# Editing a nanobody against a Lactobacillus SLAP domain-containing protein

How can a binder cover greasy side chains without stranding the polar groups between them? That is the problem posed by this site on a SLAP domain-containing protein from Lactobacillus, where isoleucines and prolines lie among charged residues and backbone groups that need hydrogen-bond partners. Nothing here is measured: all structures and effects on binding are computational predictions.

Target sequence: MKQKVKYLIVAALCAISFGPSSQLNSVHAASHSISKTIMHDAQAYSKEGKKVKGKYHAYSNVILDDQPIIIGTEPHAPYYKVKNKKQYLKANNIDGVKRKVNHNSYVYASSTRKAEPKVIKAGSTVTTYGGAYQFKNGLLYYRIGGPKKQYIKAQNLGAITGPVQKKLQ

Starting nanobody (VHH): QVQLQESGGGLVQPGGSLRLSCAASGTIVRLSLMGWYRQAPGKERELVASINGGGTTKYAESVEGRFTISRDNVKNTLYLQMNSLKPEDTAMYYCRDFFTGSWGQGTQVTVSS

Folding the sequences together gives this model.
Amino acid sequence: MKQKVKYLIVAALCAISFGPSSQLNSVHAASHSISKTIMHDAQAYSKEGKKVKGKYHAYSNVILDDQPIIIGTEPHAPYYKVKNKKQYLKANNIDGVKRKVNHNSYVYASSTRKAEPKVIKAGSTVTTYGGAYQFKNGLLYYRIGGPKKQYIKAQNLGAITGPVQKKLQ
Amino acid sequence: QVQLQESGGGLVQPGGSLRLSCAASGTIVRLSLMGWYRQAPGKERELVASINGGGTTKYAESVEGRFTISRDNVKNTLYLQMNSLKPEDTAMYYCRDFFTGSWGQGTQVTVSS
Repeated sequence: MKQKVKYLIVAALCAISFGPSSQLNSVHAASHSISKTIMHDAQAYSKEGKKVKGKYHAYSNVILDDQPIIIGTEPHAPYYKVKNKKQYLKANNIDGVKRKVNHNSYVYASSTRKAEPKVIKAGSTVTTYGGAYQFKNGLLYYRIGGPKKQYIKAQNLGAITGPVQKKLQ
Repeated sequence: QVQLQESGGGLVQPGGSLRLSCAASGTIVRLSLMGWYRQAPGKERELVASINGGGTTKYAESVEGRFTISRDNVKNTLYLQMNSLKPEDTAMYYCRDFFTGSWGQGTQVTVSS
């Protein structure tokens, strides 16, 4: 039986010198796995896009097949398969969605819009995690980090797009 | 940031073939999940095919068996081989990177006698 090459890069960045020598066989994406930190609470789905039992909490680690797939119809979104489970997690809750910042933007800690001293400049890129949240002022905001609460006004990032909308929250 | 540029569209007779290309440039970090969309006049944009970094593909039913998506990771180029073209395949074809949400400008495919 030929040995499959597996490597875990993220969790062992500097401590474990796994050779990156990928020996890819005829086996598809399931021959490799990766550890990632969940950045937004993630509901599990089936490969048909139906909610299934399982929820993964933000800021925990999860072992995933390293290649995402598209699940569902519109909007088409990438999902990661949880290693050795029939569970799929939206990549938006893990890797997020990269978005261009169109206007200088404050970073808010809460729905009361208490600003951090940090300003994100127009022209830069941020990563948003999960769907947009409606704050008390009626406007929509994206989470851009954690575990400390960090939100940016969605209208400063252009049109609200993505596979997950939290309109009903 | 990823910039995507499609090419290879054109006018072709029914039954003909075309090969579309999508060259990716800019800050290329990881092109792990990409796809081809098309939009015919008066219709919504639809996913035609997708491919991930491991080669797993998905196709719309209307093109399965006729279209083949592939990628060249050395050239950072996505391809769509379109065979047995039908008038119904007439559309603007767009390349997309699903992680950045980036779109190309599109390339027109017209299937007409």

Numbering is sequential along each chain, rather than following an antibody scheme. The binder starts with Leu33 in CDR1 and Phe98 and Phe99 in CDR3 against the target patch formed by Pro68, Ile69, Ile70 and Pro78. Its CDR2 hydrogen-bonds to target Gln67 and Pro68, while framework Tyr37 and Leu47 meet target His76. Each mutant is made from, and compared with, the parent: the best design so far.

## Mutant 1: F98L

What happens when this CDR3 phenylalanine becomes leucine?

Result: F98L is predicted to bind worse. Binder Phe98 rests against target Ile70, whereas the mutant has no reliable pose. Leucine is also hydrophobic, so the ring's size and flat shape probably matter.

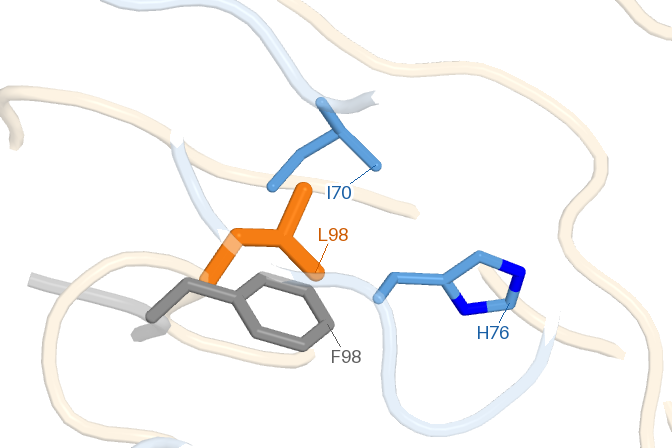
F98L near target Ile70 and His76, with the old side chain gray, the new one orange and target residues blue. Only one of the repeated predictions is pictured each time, with dashes for its possible hydrogen bonds; a bond that most other predictions lack is treated as absent in the text.

## Mutant 2: L33F/G55D

How does a ring in CDR1 combine with an acid in CDR2?

Result: Predicted affinity falls. In the parent, Leu33 covers target Pro68, Ile69, Ile70 and Pro78, and Gly55 has no lasting contact. The mutant cannot be placed with confidence. The ring may crowd the patch or aspartate may disturb the loop, but the pair does not separate these possibilities.

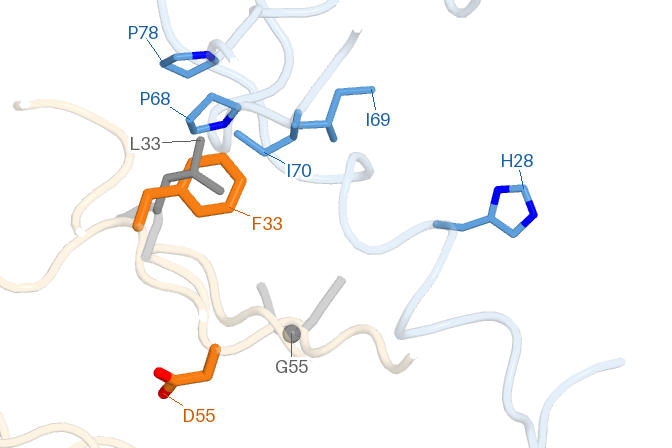
L33F/G55D with target His28, Pro68, Ile69, Ile70 and Pro78.

## Mutant 3: R96Y

What follows from exchanging a CDR3 arginine for tyrosine?

Result: The edit is predicted to be neutral. Binder Arg96 only grazes target His76, while Tyr96 lies against target Gly162 and Pro163 in a shifted pose. Binder Tyr37 trades its hydrogen bond and packing with His76 for contact with Pro163. Binder Lys58 and Phe98 reach target Ile70 and Pro78, respectively, and binder Arg30 leaves the like-charged target Lys36. Gains and losses apparently cancel, and the parent stays.

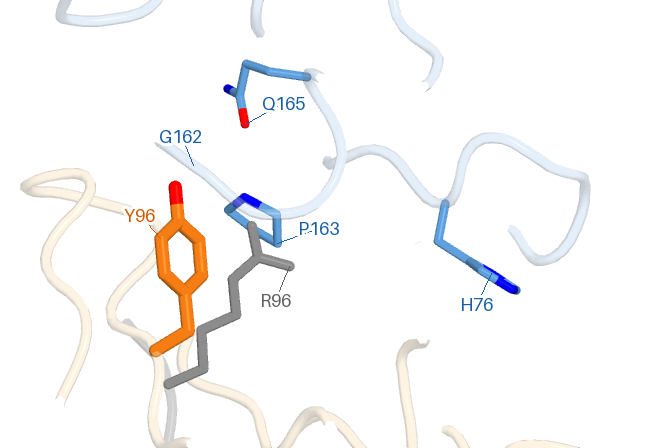
R96Y with target His76, Gly162, Pro163 and Gln165.

## Mutant 4: G54Y

What does a tyrosine do in place of this CDR2 glycine?

Result: G54Y is a poorer predicted binder. The backbone of binder Gly54 hydrogen-bonds to target Gln67; with tyrosine, the pose becomes uncertain. Glycine permits backbone angles that other residues resist, and this bond may depend on them.

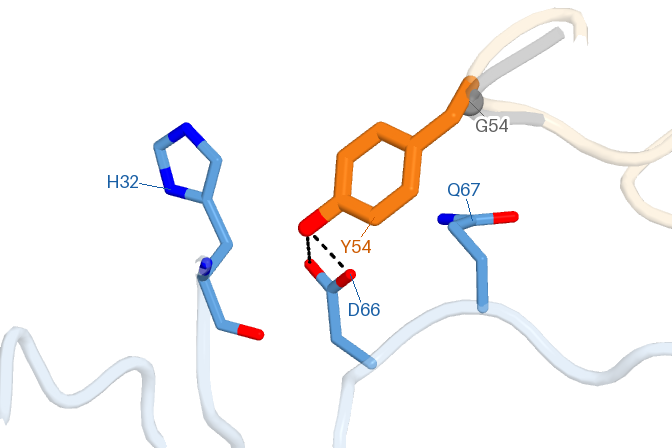
G54Y with target His32, Asp66 and Gln67.

## Mutant 5: N52E/F99W

How does the binder fare with glutamate in CDR2 and tryptophan in CDR3?

Result: It is predicted to bind worse. Binder Asn52 hydrogen-bonds to the backbone of target Pro68, and Phe99 nestles among target Pro68, Pro78, Ala91 and Asp95. No dependable pose emerges for the mutant. Glutamate lacks asparagine's side-chain donor and tryptophan needs more room, so either could be responsible.

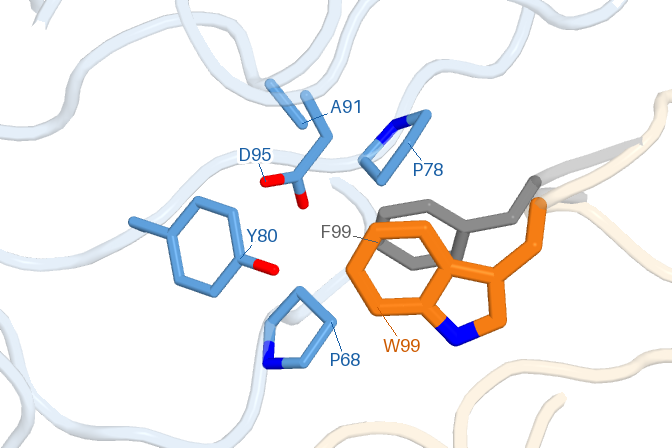
F99W, laid onto the parent's pose, with target Pro68, Pro78, Tyr80, Ala91 and Asp95.

## Mutant 6: R96H/F99L

What if two CDR3 side chains shrink together?

Result: The pair is predicted to be deleterious, and its pose is unresolved. Binder Arg96 has only a glancing contact with target His76 to lose, whereas Phe99 occupies the hollow between target Pro68, Pro78, Ala91 and Asp95. That makes F99L the likelier cause, though this mutant cannot establish it.

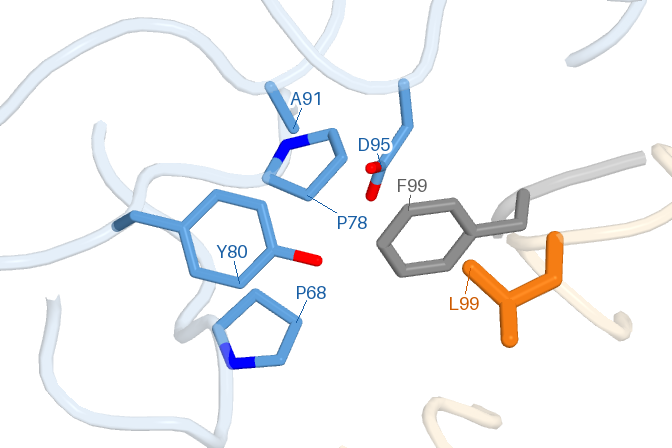
F99L with target Pro68, Pro78, Tyr80, Ala91 and Asp95.

## Mutant 7: L33D/F98L

What comes of pairing an aspartate in CDR1 with leucine in CDR3?

Result: Predicted affinity drops. Both original side chains touch target Ile70, and the mutant finds no convincing pose. Burying aspartate against isoleucine and proline should be costly, but F98L is already unfavorable alone, so the share due to L33D is unknown.

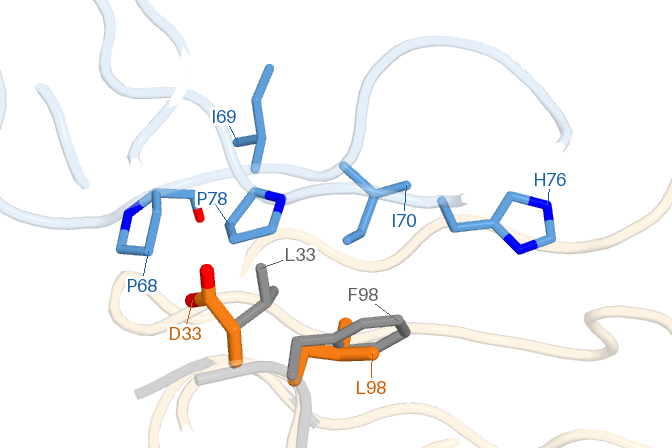
L33D/F98L, laid onto the parent's pose, with target Pro68, Ile69, Ile70, His76 and Pro78.

## Mutant 8: G53R

What is the effect of a long, charged side chain at this CDR2 position?

Result: Predicted affinity is about unchanged. The backbone hydrogen bond from binder Gly53 to target Gln67 gives way to a faint contact from Arg53. The position seems to accommodate arginine without benefiting, and the parent is retained.

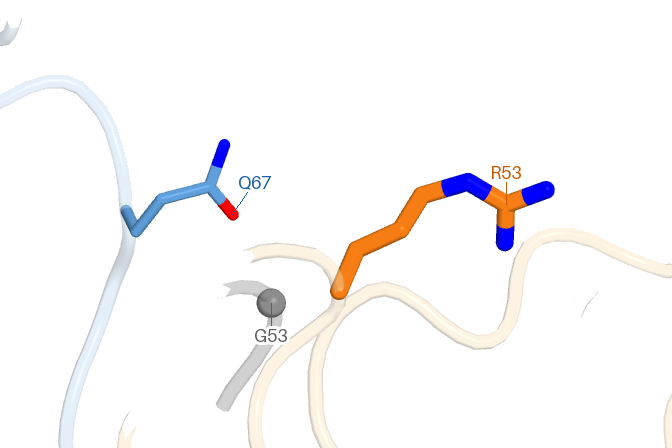
G53R with target Gln67.

## Mutant 9: G101L

What happens when a CDR3 glycine becomes leucine?

Result: G101L is predicted to bind better. Binder Gly101 has no stable contact, but Leu101 settles against target Val97 and Thr161. Binder Phe98 also reaches target Pro78, and binder Phe99 forms a backbone-to-backbone hydrogen bond with target Lys98. Binder Tyr37 stops packing on target His76, and binder Arg30 moves away from target Lys36, probably easing charge repulsion. Leucine plausibly anchors CDR3 alongside the target strand. This mutant becomes the parent.

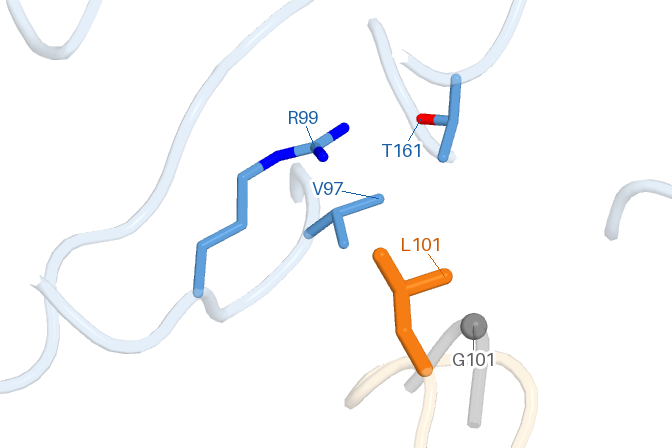
G101L with target Val97, Arg99 and Thr161.

## Mutant 10: G55I

How does a branched side chain fare in place of this CDR2 glycine?

Result: G55I is a much poorer predicted binder, with no trustworthy pose. Binder Gly55 has no regular target partner, so lost contacts do not explain this. The loop may need glycine's flexibility, which would also fit the earlier mutant containing G55D.

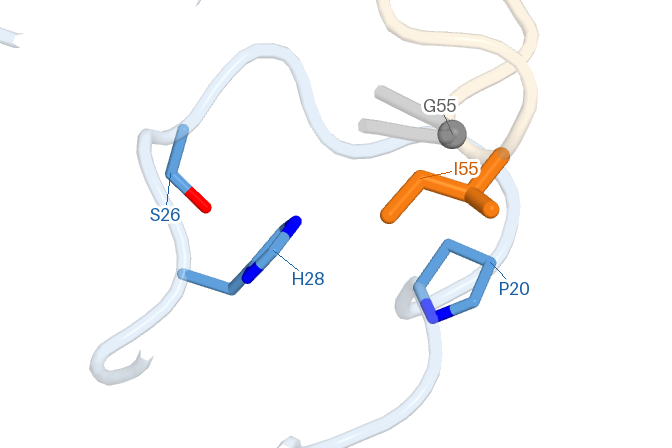
G55I with target Pro20, Ser26 and His28.

## Mutant 11: N52L

What if this CDR2 asparagine becomes a nonpolar residue of similar size?

Result: Predicted affinity falls sharply, and the pose is uncertain. Leucine cannot reproduce the hydrogen bond from binder Asn52 to the backbone of target Pro68. Neither leucine nor the earlier glutamate has a side-chain donor, suggesting that the amide matters here.

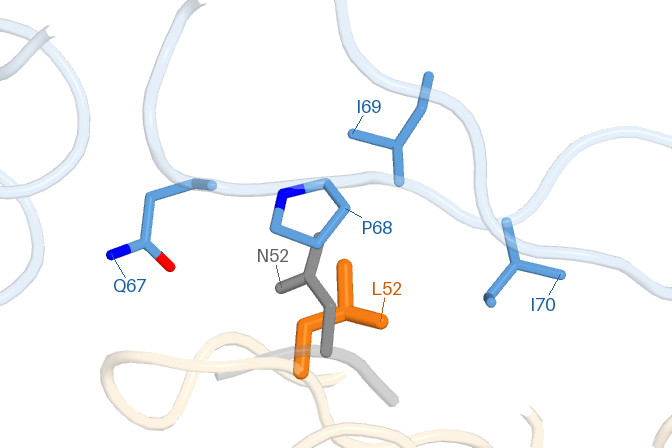
N52L with target Gln67, Pro68, Ile69 and Ile70.

## Mutant 12: F98Y

What difference does one hydroxyl on a CDR3 ring make?

Result: F98Y is predicted to bind far worse. Binder Phe98 now lies against both Ile70 and Pro78 of the target, but the tyrosine mutant has no settled pose. The hydroxyl may lack room or a polar partner. Together with F98L, this suggests a need for both the ring's shape and its nonpolar edge.

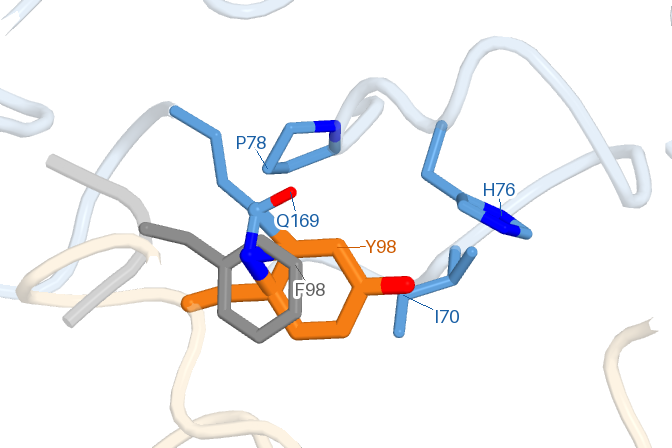
F98Y with target Ile70, His76, Pro78 and Gln169.

## Mutant 13: G54N

What does a small amide do at this CDR2 position?

Result: The edit is predicted to be deleterious. Binder Asn54 leans against target Gln67, but the backbone hydrogen bond made by Gly54 is gone. With tyrosine also unfavorable, glycine's backbone geometry seems more valuable than added side-chain contact.

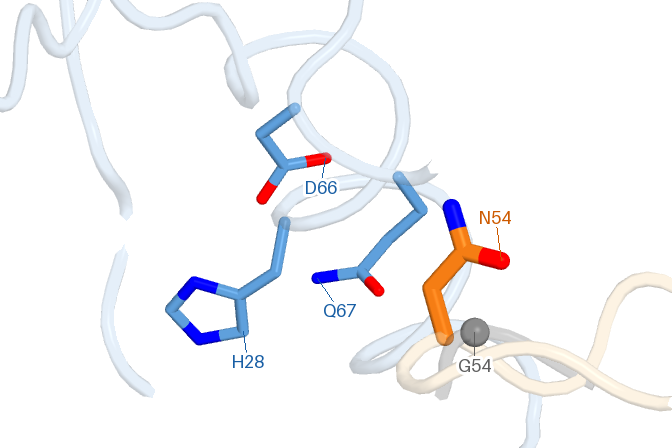
G54N with target His28, Asp66 and Gln67.

## Mutant 14: T100I

What follows when a CDR3 threonine becomes isoleucine?

Result: Predicted affinity rises. Binder Thr100 merely brushes target Lys98, whereas Ile100 packs against it, and binder Leu101 gains a backbone-to-backbone hydrogen bond with the same lysine. Lysine's hydrocarbon stem can partner a nonpolar side chain, and isoleucine favors an extended backbone; both may help. T100I joins G101L in the parent.

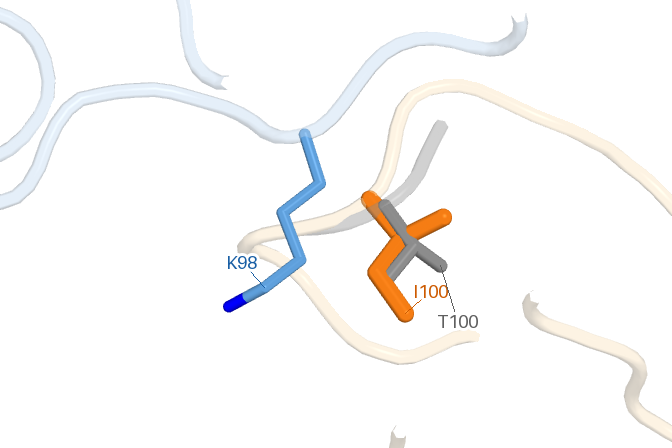
T100I with target Lys98.

## Mutant 15: L33P/T56L

How does proline in CDR1 combine with leucine in CDR2?

Result: The mutant is a better predicted binder. Binder Pro33 keeps the contacts that Leu33 makes in this parent, with target Pro68, Ile70 and Pro78. Leu56 reaches target Ile69, where Thr56 has no consistent contact, while binder Tyr37 loses its hydrogen bond to target His76. Added hydrophobic burial or a stiffer CDR1 could explain the gain, but neither edit is tested alone. Both are carried forward.

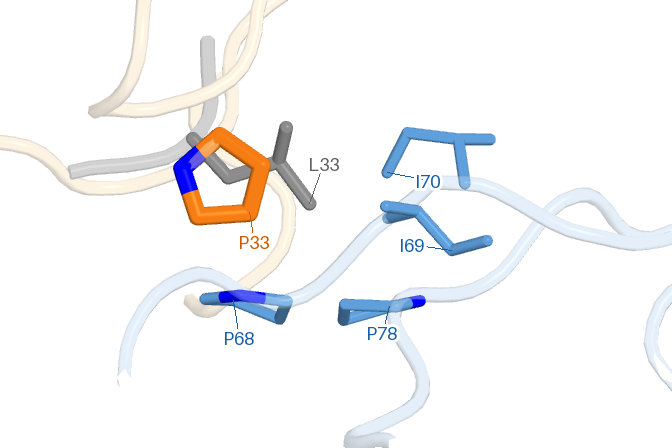
L33P with target Pro68, Ile69, Ile70 and Pro78.

## Mutant 16: K58I

What happens when a CDR2 lysine becomes isoleucine?

Result: K58I is predicted to bind much worse. In this parent, binder Lys58 hydrogen-bonds to the backbone of target Ile70. Ile58 instead touches target Lys47, Ile69, Ile71 and Tyr88 in a different pose. The polar bond probably helps set the binder's orientation, and the new packing does not compensate.

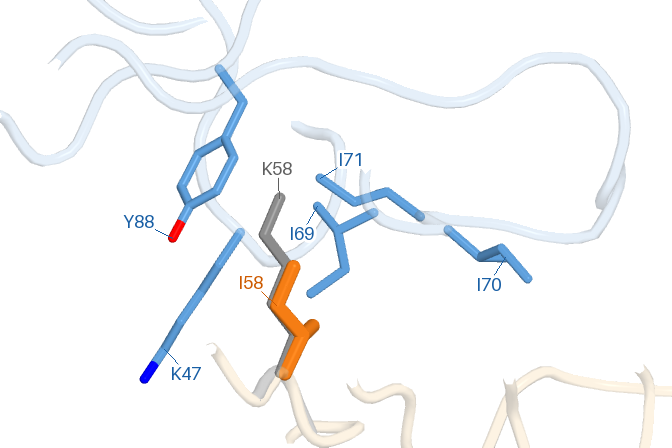
K58I with target Lys47, Ile69, Ile70, Ile71 and Tyr88, the old binder laid onto the new pose.

## Mutant 17: F99L

How does leucine fare at this CDR3 position as a lone edit?

Result: It is predicted to be strongly deleterious. Binder Leu99 keeps the backbone hydrogen bond with target Lys98 but loses the ring's packing on target Pro68, Pro78, Ala91 and Asp95. Leucine apparently cannot fill this hollow, consistent with the outcome of R96H/F99L.

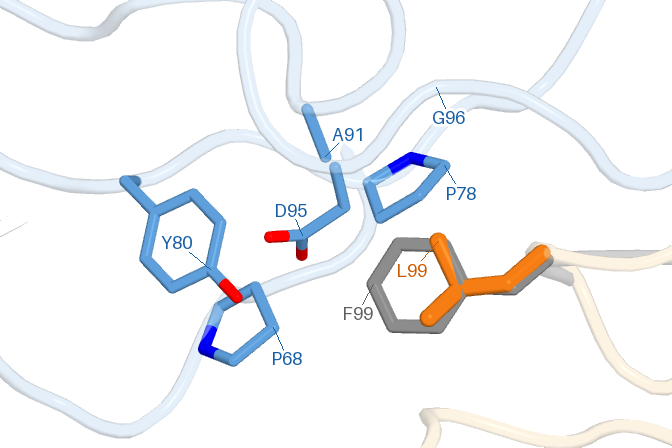
F99L with target Pro68, Pro78, Tyr80, Ala91, Asp95 and Gly96.

## Mutant 18: Y59K

What if a CDR2 tyrosine becomes lysine?

Result: Predicted affinity falls steeply, and no reliable pose is found. Binder Tyr59 has no persistent target contact, so the interface offers no direct explanation. Its ring may support the nanobody's own structure beside Lys58.

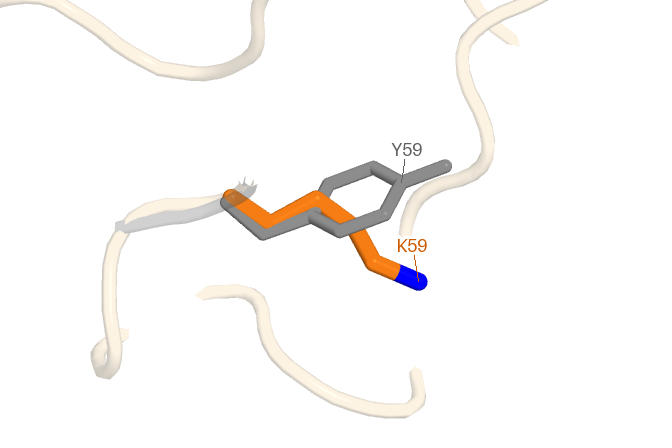
Y59K laid onto the parent's pose, with no target residue close enough to draw.

## The final design: L33P/T56L/T100I/G101L

Mutant 15 is the best overall. It is predicted to bind far better than the starting nanobody, and its interface is modelled with confidence.

Final sequence: QVQLQESGGGLVQPGGSLRLSCAASGTIVRLSPMGWYRQAPGKERELVASINGGGLTKYAESVEGRFTISRDNVKNTLYLQMNSLKPEDTAMYYCRDFFILSWGQGTQVTVSS

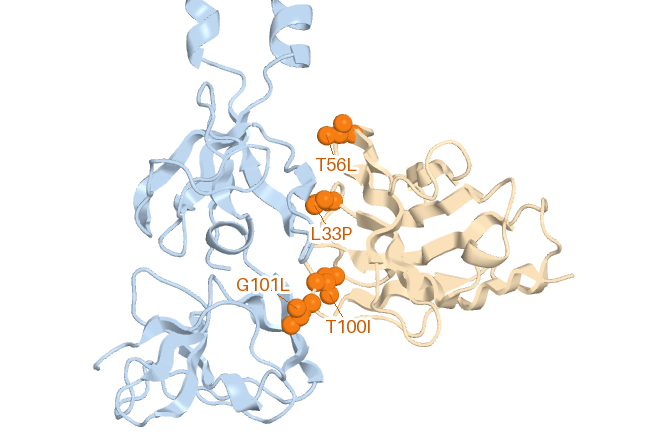
The final complex, with the target pale blue, the binder pale orange and side chains that differ from the start as orange spheres.

## What this target wants from a binder

The predictions favor nonpolar cover for target Pro68, Ile69, Ile70 and Pro78. Binder Phe98 and Phe99 supply the central rings, with Pro33 and Leu56, favored as a pair, alongside. Framework Leu47 rests on target His76.

They also favor aliphatic side chains at binder positions 100 and 101. Ile100 lies on target Lys98 and Leu101 ends up against target Arg99 and Thr161, while the backbones of binder Phe99 and Leu101 bond to that same lysine.

In CDR2, the preference is for hydrogen-bond donors and flexibility: Asn52 and Lys58 for the backbone of target Pro68 and Ile70, glycine at 54 for target Gln67, and glycine at 55 probably for loop shape. Binder positions 53 and 96 each tolerate a substitution without predicted gain.

The predictions argue against shrinking either phenylalanine, adding a hydroxyl to binder Phe98, or replacing the CDR2 donors with hydrocarbon. They also warn against treating binder Gly55 and Tyr59 as free positions just because they make no steady contact with the target.